# Case study: a minibinder for a Romboutsia GNAT acetyltransferase

The target is an acetyltransferase of the GNAT protein family from Romboutsia, possibly a single domain of the full protein.

Target sequence: MNFKNLETNRLLLRSISKNDSLDIFNYLSKDEVTKYLGKTSLKCENEAKILIDKILKASSEDNGMRWGIVLKENNKLIGLAGYNSIDFKNKKCNLGYDIDSTYWHNGYGMEAVSEIIRYAFYDLNLHRIEAEVVIGNNPSSNLLIKLGFKKEGILRQSIFKEGVFLDVEIFSLIQE

Starting binder: SDGETEEERRQRRRQKDFLAFPKEMGAKAAELRRKDAANRAKGTEEGAAENERLRKEYNADKQESLKAALARNGINFDDY

Co-folded model of the target and the binder:
Amino acid sequence: MNFKNLETNRLLLRSISKNDSLDIFNYLSKDEVTKYLGKTSLKCENEAKILIDKILKASSEDNGMRWGIVLKENNKLIGLAGYNSIDFKNKKCNLGYDIDSTYWHNGYGMEAVSEIIRYAFYDLNLHRIEAEVVIGNNPSSNLLIKLGFKKEGILRQSIFKEGVFLDVEIFSLIQE
Amino acid sequence: SDGETEEERRQRRRQKDFLAFPKEMGAKAAELRRKDAANRAKGTEEGAAENERLRKEYNADKQESLKAALARNGINFDDY
């Protein structure tokens, strides 16, 4: 599968490379950004390079895809968005995204997520989009509810992070 | 239906109203792909310039369609 670059009015969603390692490190080193992610904040740029390699490997194997969210006006990478997993057999994917806290509250998260939902349903021909949200991450759960996702329940102790097990809410959006 | 709460009914409506966005843009994407292929077959600079114009128009339409879908759901675009 060749995942296409995607474009919105303000954003380019493109493949990432090792050239993005500094930008990725800079925003994923912020604890407020990673508070509700399944991983801790990055400690150095080399950890961003390792993350980039994991993302590229997953896309090469058709197991996932994460685009760099890039502002067109200045070519700044401000986040990552895409699919933590893709199951073509069952026509479903698991949506994930994160945005540099500097760029919150500008509608960029909504813009990026809406485009990858469109791509999932109409370009990848998927039927079901799942999203997992750590309990307490109200901005993310509120965004999903506003986009029409249905909360299906709680996955108890589904994520192990920093010595503790975290509950997650499971949401879904079904193609008509 | 039986067992559906008012909140569940409201959420189903939010889903329908949001999904108008990808549905509309899916139709426009299919038309863009057809026109893009025809222009590429010409092999001309004019065809390539037209494809760039069509791509820009499509992306502006995407933003407008998304804003309309969010407005139907009571969402101010800049709140997120």
């Amino acid at each position: 599968m060749n995942f296409k670059n995607l474009e919105t009015n303000r954003l380019l969603l493109r493949s990432i490379s090792k050239n993005d390692s500094l930008d990725i490190f800079n925003y994923l080193s912020k604890d407020e950004v990673t508070k509700y992610l399944g991983k801790t904040s990055l400690k150095c740029e080399n950890e961003a390079k390792i993350l980039i390699d994991k993302i590229l490997k997953a896309s090469s194997e058709d197991n996932g895809m994460r685009w760099g969210i890039v502002l067109k006006e200045n070519n700044k990478l401000i986040g990552l968005a895409g699919y933590n997993s893709i199951d073509f057999k069952n026509k479903k994917c698991n949506l994930g995204y994160d945005i540099d806290s500097t760029y919150w509250h500008n509608g960029y998260g909504m813009e990026a997520v809406s485009e990858i939902i469109r791509y999932a349903f109409y370009d990848l021909n998927l039927h079901r989009i799942e999203a997992e949200v750590v309990i307490g991450n109200n901005p993310s759960s509120n965004l999903l509810i506003k986009l029409g996702f249905k909360k299906e329940g709680i996955l108890r102790q589904s994520i192990f992070k920093e010595g503790v097990f975290l509950d997650v809410e499971i949401f879904s959006l079904i193609q008509e | 239906s039986d067992g559906e709460t008012e909140e569940e009914r409201r959420q189903r409506r939010r889903q329908k109203d949001f999904l108008a966005f990808p549905k509309e843009m899916g139709a426009k994407a299919a038309e863009l792909r057809r026109k893009d292929a025809a222009n590429r077959a010409k092999g001309t600079e004019e065809g390539a310039a037209e494809n760039e114009r069509l791509r820009k128009e499509y992306n502006a339409d995407k933003q407008e369609s998304l804003k309309a879908a969010l407005a139907r759901n009571g969402i101010n675009f800049d709140d997120y």

Structures and binding outcomes alike are computed here; none has been measured in the laboratory.

## A60Q

The first replacement is on the binder's second helix, where A60 has no steady contact with the target. Glutamine is longer and polar. Owing to A60Q, the complex is predicted to stay much as it was, so the starting design remains the current lead. Q60 finds no steady target contact either. The likely reason is simply that this position faces away from the target, where a change of size or polarity has little to act on.

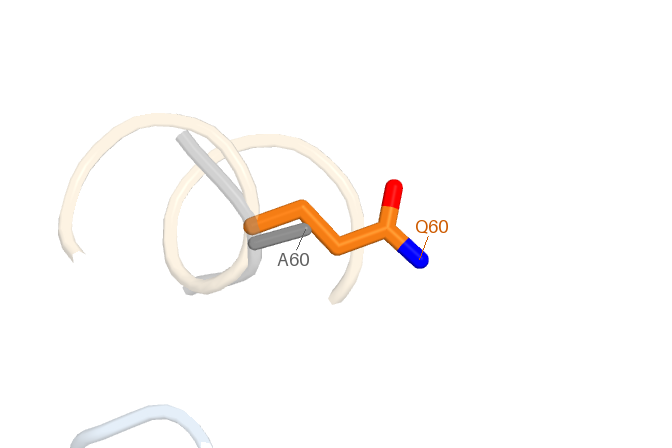
A60Q in close-up, with the old side chain in gray and the new one in orange; no target residue lies close enough to be drawn. Each close-up shows one of several predicted models, with close polar atoms joined by dashes; only those that persist from model to model count as bonds in the text.

## M25F

M25 is on the binder's first helix and packs against R118, a residue on a target helix. Phenylalanine exchanges a flexible side chain for a rigid aromatic ring. Were the binder to take on M25F, the predicted result would be a clear improvement in binding, and the mutant becomes the current lead. The local contacts do not explain this, since F25 only grazes R118. Elsewhere, the binder's K23 now packs on the target's Y122 and R55 packs on E7, while K62 loses its packing on E115 and N73 its hydrogen bond to the backbone of K146. The gain may come from this wider resettling, but that is uncertain.

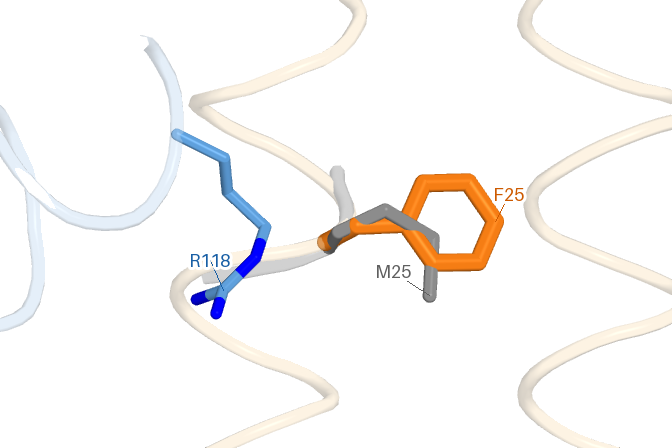
M25F in close-up, with the target's R118.

## F77M

F77 lies in the loop at the binder's C-terminal end, packed against the target's G107, M110 and E111. The replacement keeps a nonpolar side chain but removes the ring. The F77M change is predicted to help binding clearly, and it is carried forward. M77 still packs on M110 and E111 but leaves G107. Nearby, the binder's Y80 loses a hydrogen bond to K146, and R14 comes close to that same lysine, like charge near like. As neither shift looks favorable, the benefit probably lies with M77 itself, whose slim, flexible chain may settle more easily against M110.

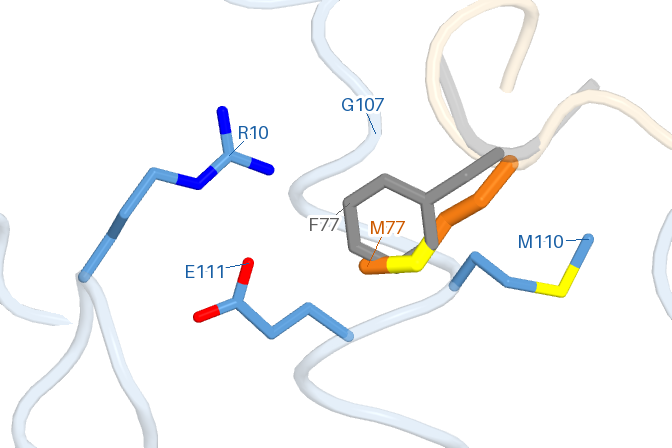
F77M in close-up, with the target's R10, G107, M110 and E111.

## P22A

P22 is in the binder's first helix and packs on R118 and Y122 of the target. Alanine is smaller and lacks proline's ring. In the P22A mutant, the bond with the target is predicted to be clearly stronger than in the previous lead, and this mutant takes its place. Yet A22 scarcely meets R118 or Y122, and F21 loses its packing on S114. The one contact gained is a hydrogen bond from the binder's Q15 to the backbone of G148. A plausible reason is that alanine suits a helix far better than proline does, letting the helix sit more comfortably.

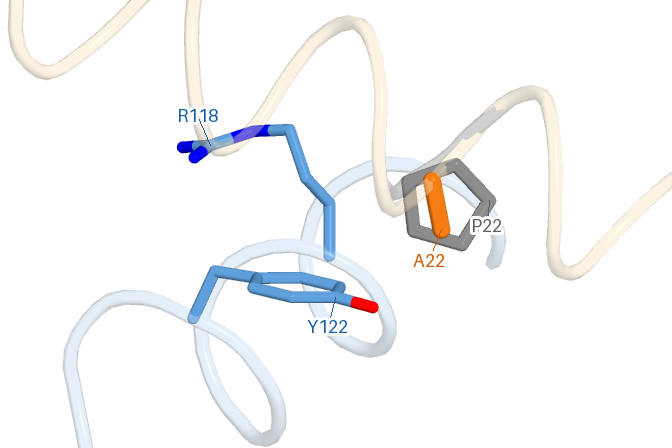
P22A in close-up, with the target's R118 and Y122.

## I75N

I75, in the binder's C-terminal loop, packs on the target's K146. Asparagine is polar where isoleucine is greasy. In the I75N mutant, the interaction with the target is predicted to be preserved, with no gain to carry forward. N75 still packs on K146. Around it, L70 also reaches K146, while Y80 gives up M110 and N142 for Y97 and W104. Lysine has both a greasy stem and a charged tip, which may be why it accepts either kind of neighbor.

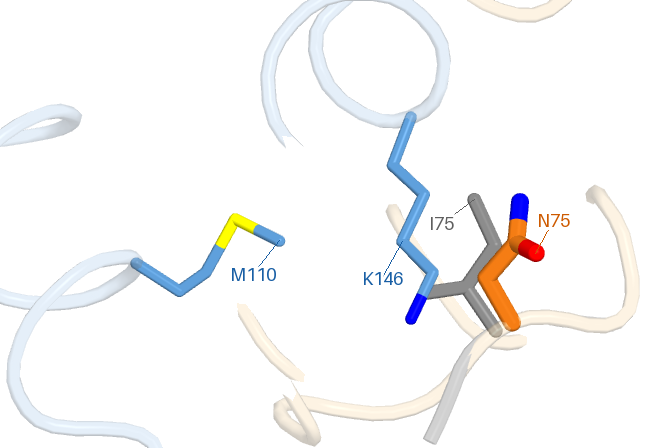
I75N in close-up, with the target's M110 and K146.

## Q11W

Near the start of the binder's first helix, Q11 makes hydrogen bonds to the backbone of I145 and F149 and packs on I145 and G148. Tryptophan is much larger and aromatic. It is binding to the target that is assessed for the Q11W mutant, and the prediction is that it binds about as strongly as the current lead, which stays in place. W11 makes hydrogen bonds to the backbone of G148 and F149 and packs on G148 and K150, while R14 takes up a hydrogen bond to the backbone of I145. Tryptophan, like glutamine, can both pack and hydrogen-bond, which probably accounts for the even result.

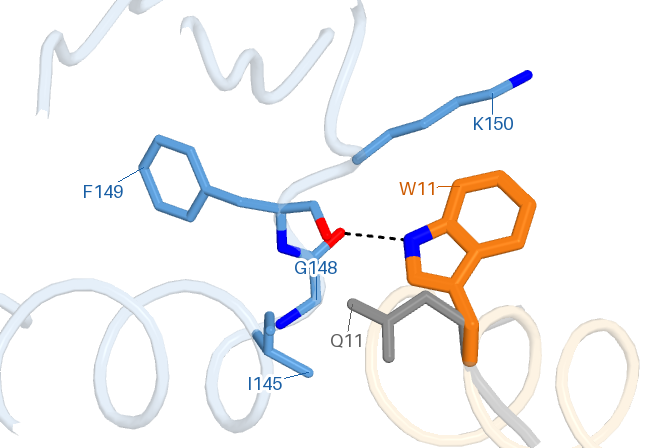
Q11W in close-up, with the target's I145, G148, F149 and K150.

## Q63M

Q63, on the binder's second helix, packs on the target's N9 and makes a hydrogen bond to E111. Methionine is of similar length but cannot replace that bond. Owing to Q63M, the complex is expected to hold about as well as before, and the current lead is unchanged. M63 packs on N9, R10 and E111. The added packing may make up for the lost hydrogen bond.

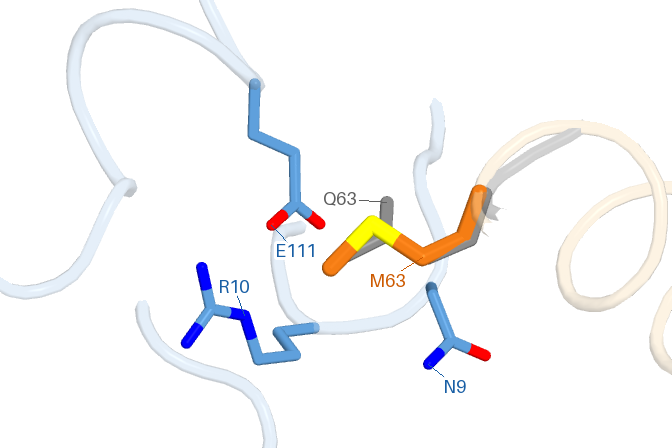
Q63M in close-up, with the target's N9, R10 and E111.

## R55S

R55, on the binder's second helix, packs on the target's E7 and forms a salt bridge with it. Serine is short and uncharged. Were the binder to take on R55S, the predicted result would be essentially no change in binding, so R55 stays. S55 makes a hydrogen bond to E7, though N59 loses its own. Because E7 still has a polar partner, the salt bridge may add little.

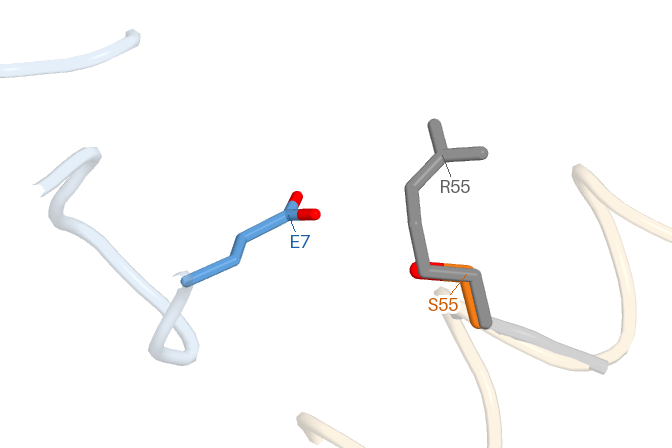
R55S in close-up, with the target's E7.

## Q63L

Position 63 is changed again, from the same Q63 with its packing on N9 and its hydrogen bond to E111. Leucine is nonpolar, and shorter than methionine. The Q63L change is predicted to be roughly neutral for binding, and Q63 is kept. L63 packs on N9 alone. With neither the hydrogen bond nor methionine's wider packing, it still holds level, so neither seems essential here.

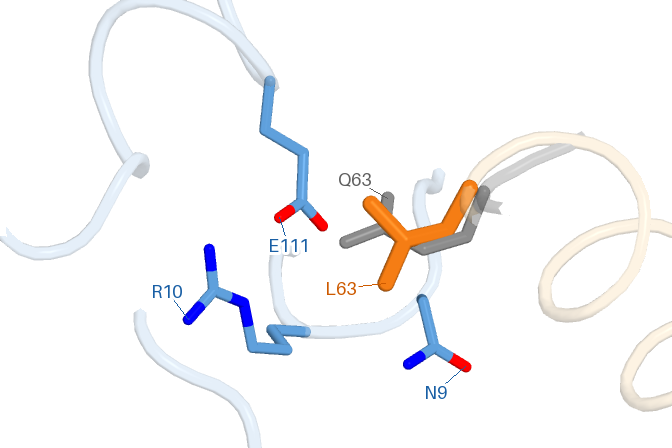
Q63L in close-up, with the target's N9, R10 and E111.

## R33K

Toward the end of the binder's first helix, R33 forms a salt bridge with the target's D123 and lies near K4, which has the same charge. Lysine keeps the positive charge. In the R33K mutant, the bond with the target is predicted to be about as strong as in the current lead, which stands. K33 has no steady target contact. The lost attraction to D123 may be balanced by relief from K4.

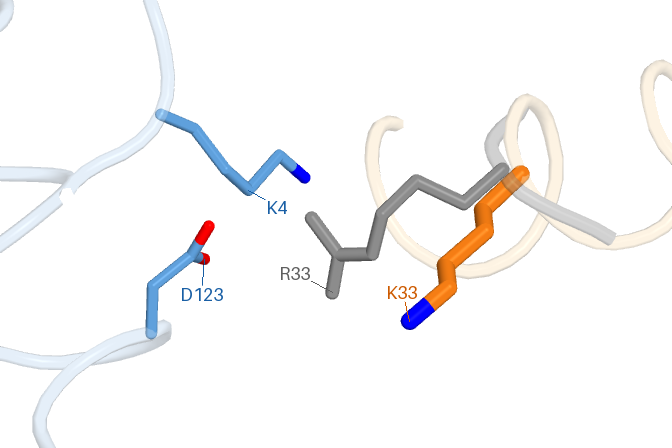
R33K in close-up, with the target's K4 and D123.

## A22L

A22, now the lead's residue at this helix position, barely meets the target's R118 and Y122. Leucine adds greasy bulk. In the A22L mutant, the interaction with the target is predicted to be preserved, without enough gain to displace A22. L22 packs on I117, R118 and F121, but the binder's L19 gives up F121, and R33 moves close to the like-charged R118. The new packing may largely replace contact that L19 already supplied.

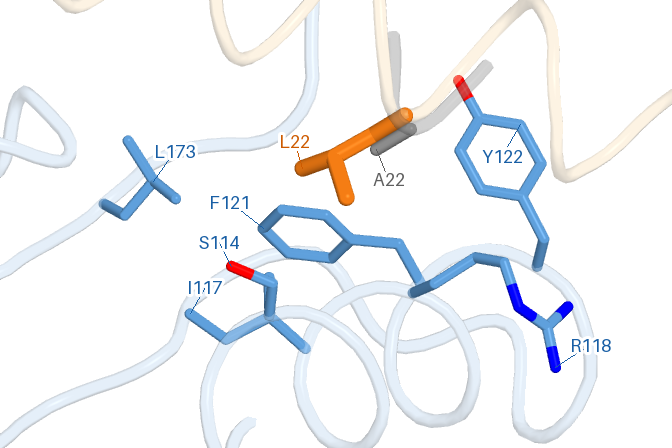
A22L in close-up, with the target's S114, I117, R118, F121, Y122 and L173.

## Y80F

Y80, the binder's last residue, packs on the target's M110, N142, L143 and K146. Phenylalanine keeps the ring and drops the hydroxyl. It is binding to the target that is assessed for the Y80F mutant, which is predicted to bind about as strongly as the current lead; Y80 therefore stays. F80 packs on the same four residues, so the hydroxyl appears to matter little.

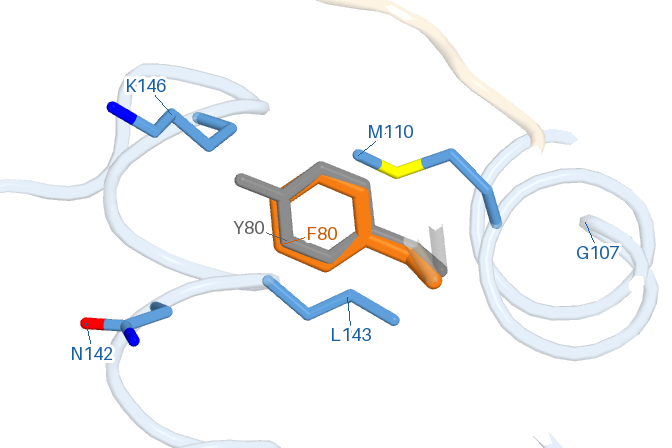
Y80F in close-up, with the target's G107, M110, N142, L143 and K146.

## L66T

L66, in the middle of the binder's second helix, packs on S114 of a target helix. Threonine is smaller and more polar. Owing to L66T, the complex is predicted to weaken greatly, and L66 is retained. T66 barely reaches S114. Q15 loses its hydrogen bond to the backbone of G148 and Q63 its bond to E111, while Y80 gains one to K146. The likeliest cause is the loss of greasy bulk between the helices.

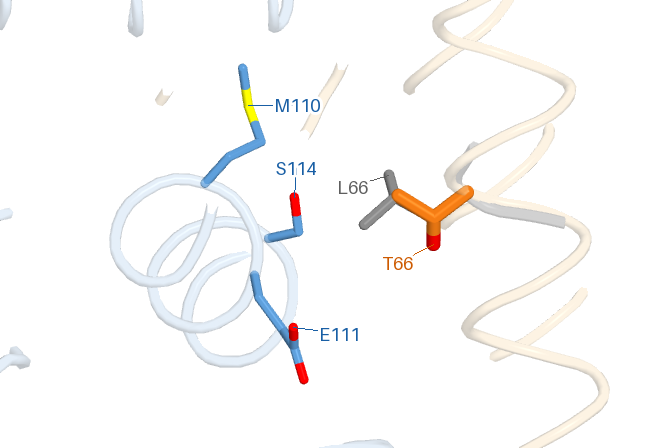
L66T in close-up, with the target's M110, E111 and S114.

## R33E

The lead's R33, with its salt bridge to D123 and its like-charged neighbor K4, is changed again. Glutamate reverses the charge. Were the binder to take on R33E, the predicted result would be little or no change in binding, and R33 remains. E33 barely touches K4, despite their opposite charges. With lysine also holding level here, charge at this position seems to carry little weight.

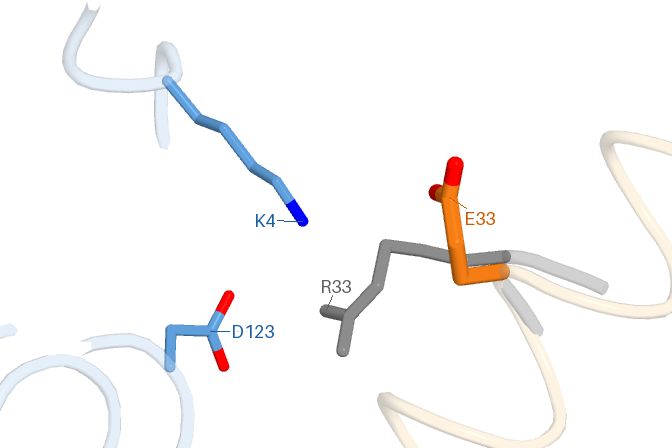
R33E in close-up, with the target's K4 and D123.

## Y80M

Y80 again starts from its packing on M110, N142, L143 and K146. Methionine removes the ring but stays large and nonpolar. The Y80M change is predicted to be about neutral for binding, and the lead is unaltered. M80 keeps M110, L143 and K146 and loses N142, while R14 is no longer close to K146. Nonpolar bulk, rather than an aromatic ring, may be enough here.

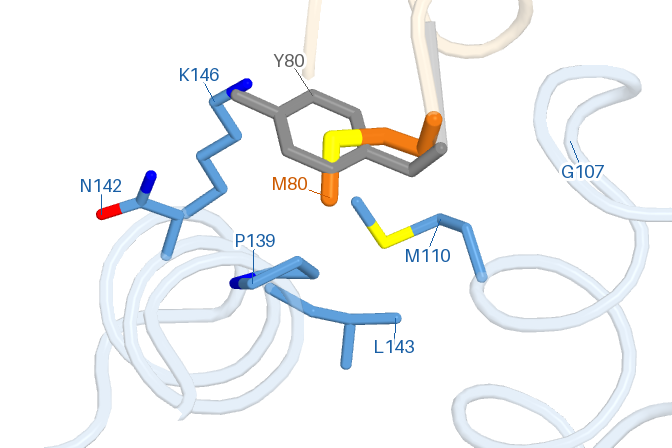
Y80M in close-up, with the target's G107, M110, P139, N142, L143 and K146.

## Y58D

Y58, on the binder's second helix, only brushes the target's R118. Aspartate is much smaller and negatively charged. In the Y58D mutant, the bond with the target is predicted to be plainly weaker than in the current lead, so Y58 stays. D58 has no steady target contact, even with R118, and Q63 loses its hydrogen bond to E111. That bond is also absent from the neutral replacements at 63, so the contacts leave the loss largely unexplained.

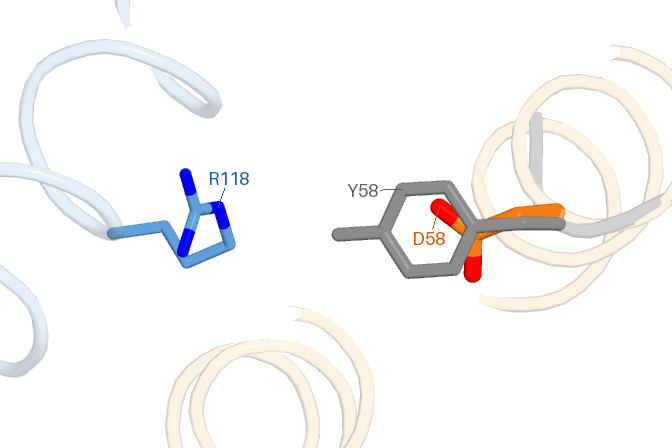
Y58D in close-up, with the target's R118.

## The final design

The best design overall is the starting binder with M25F, F77M and P22A. It is predicted to bind far better than the start.

Final binder: SDGETEEERRQRRRQKDFLAFAKEFGAKAAELRRKDAANRAKGTEEGAAENERLRKEYNADKQESLKAALARNGINMDDY

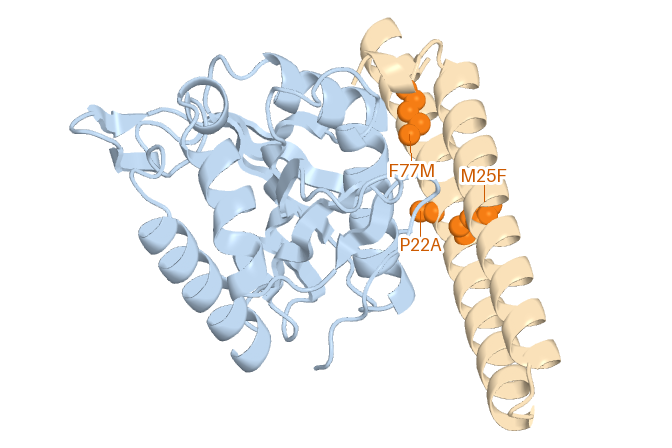
The whole final complex, with the target in pale blue, the binder in pale orange and the side chains that differ from the start as orange spheres.

## What this target wants from a binder

The predictions favor a greasy core between the helices. Leucine at 66, against the target's S114, is the clearest requirement: threonine there costs the most. F18 and L19 pack beside it on the target's I117, F121, L147 and L173, though neither is tested.

At the binder's end, position 77 favors flexible methionine over phenylalanine against M110 and E111. Position 80 accepts tyrosine, phenylalanine or methionine, all large enough to cover M110, L143 and K146. Position 75 tolerates a polar side chain.

On the first helix, position 22 favors alanine over proline, and leucine adds nothing further. Phenylalanine is preferred to methionine at 25, for reasons the contacts do not settle. Position 11 suits a side chain that can both pack and hydrogen-bond to the backbone around G148 and F149.

The polar rim is more forgiving. Serine can stand in for arginine at 55 beside E7, position 63 does not need its hydrogen bond, and position 33 tolerates either charge. K62, which reaches both E7 and E115, is untested.

What the predictions advise against is a small polar residue at 66, aspartate at 58, and proline at 22.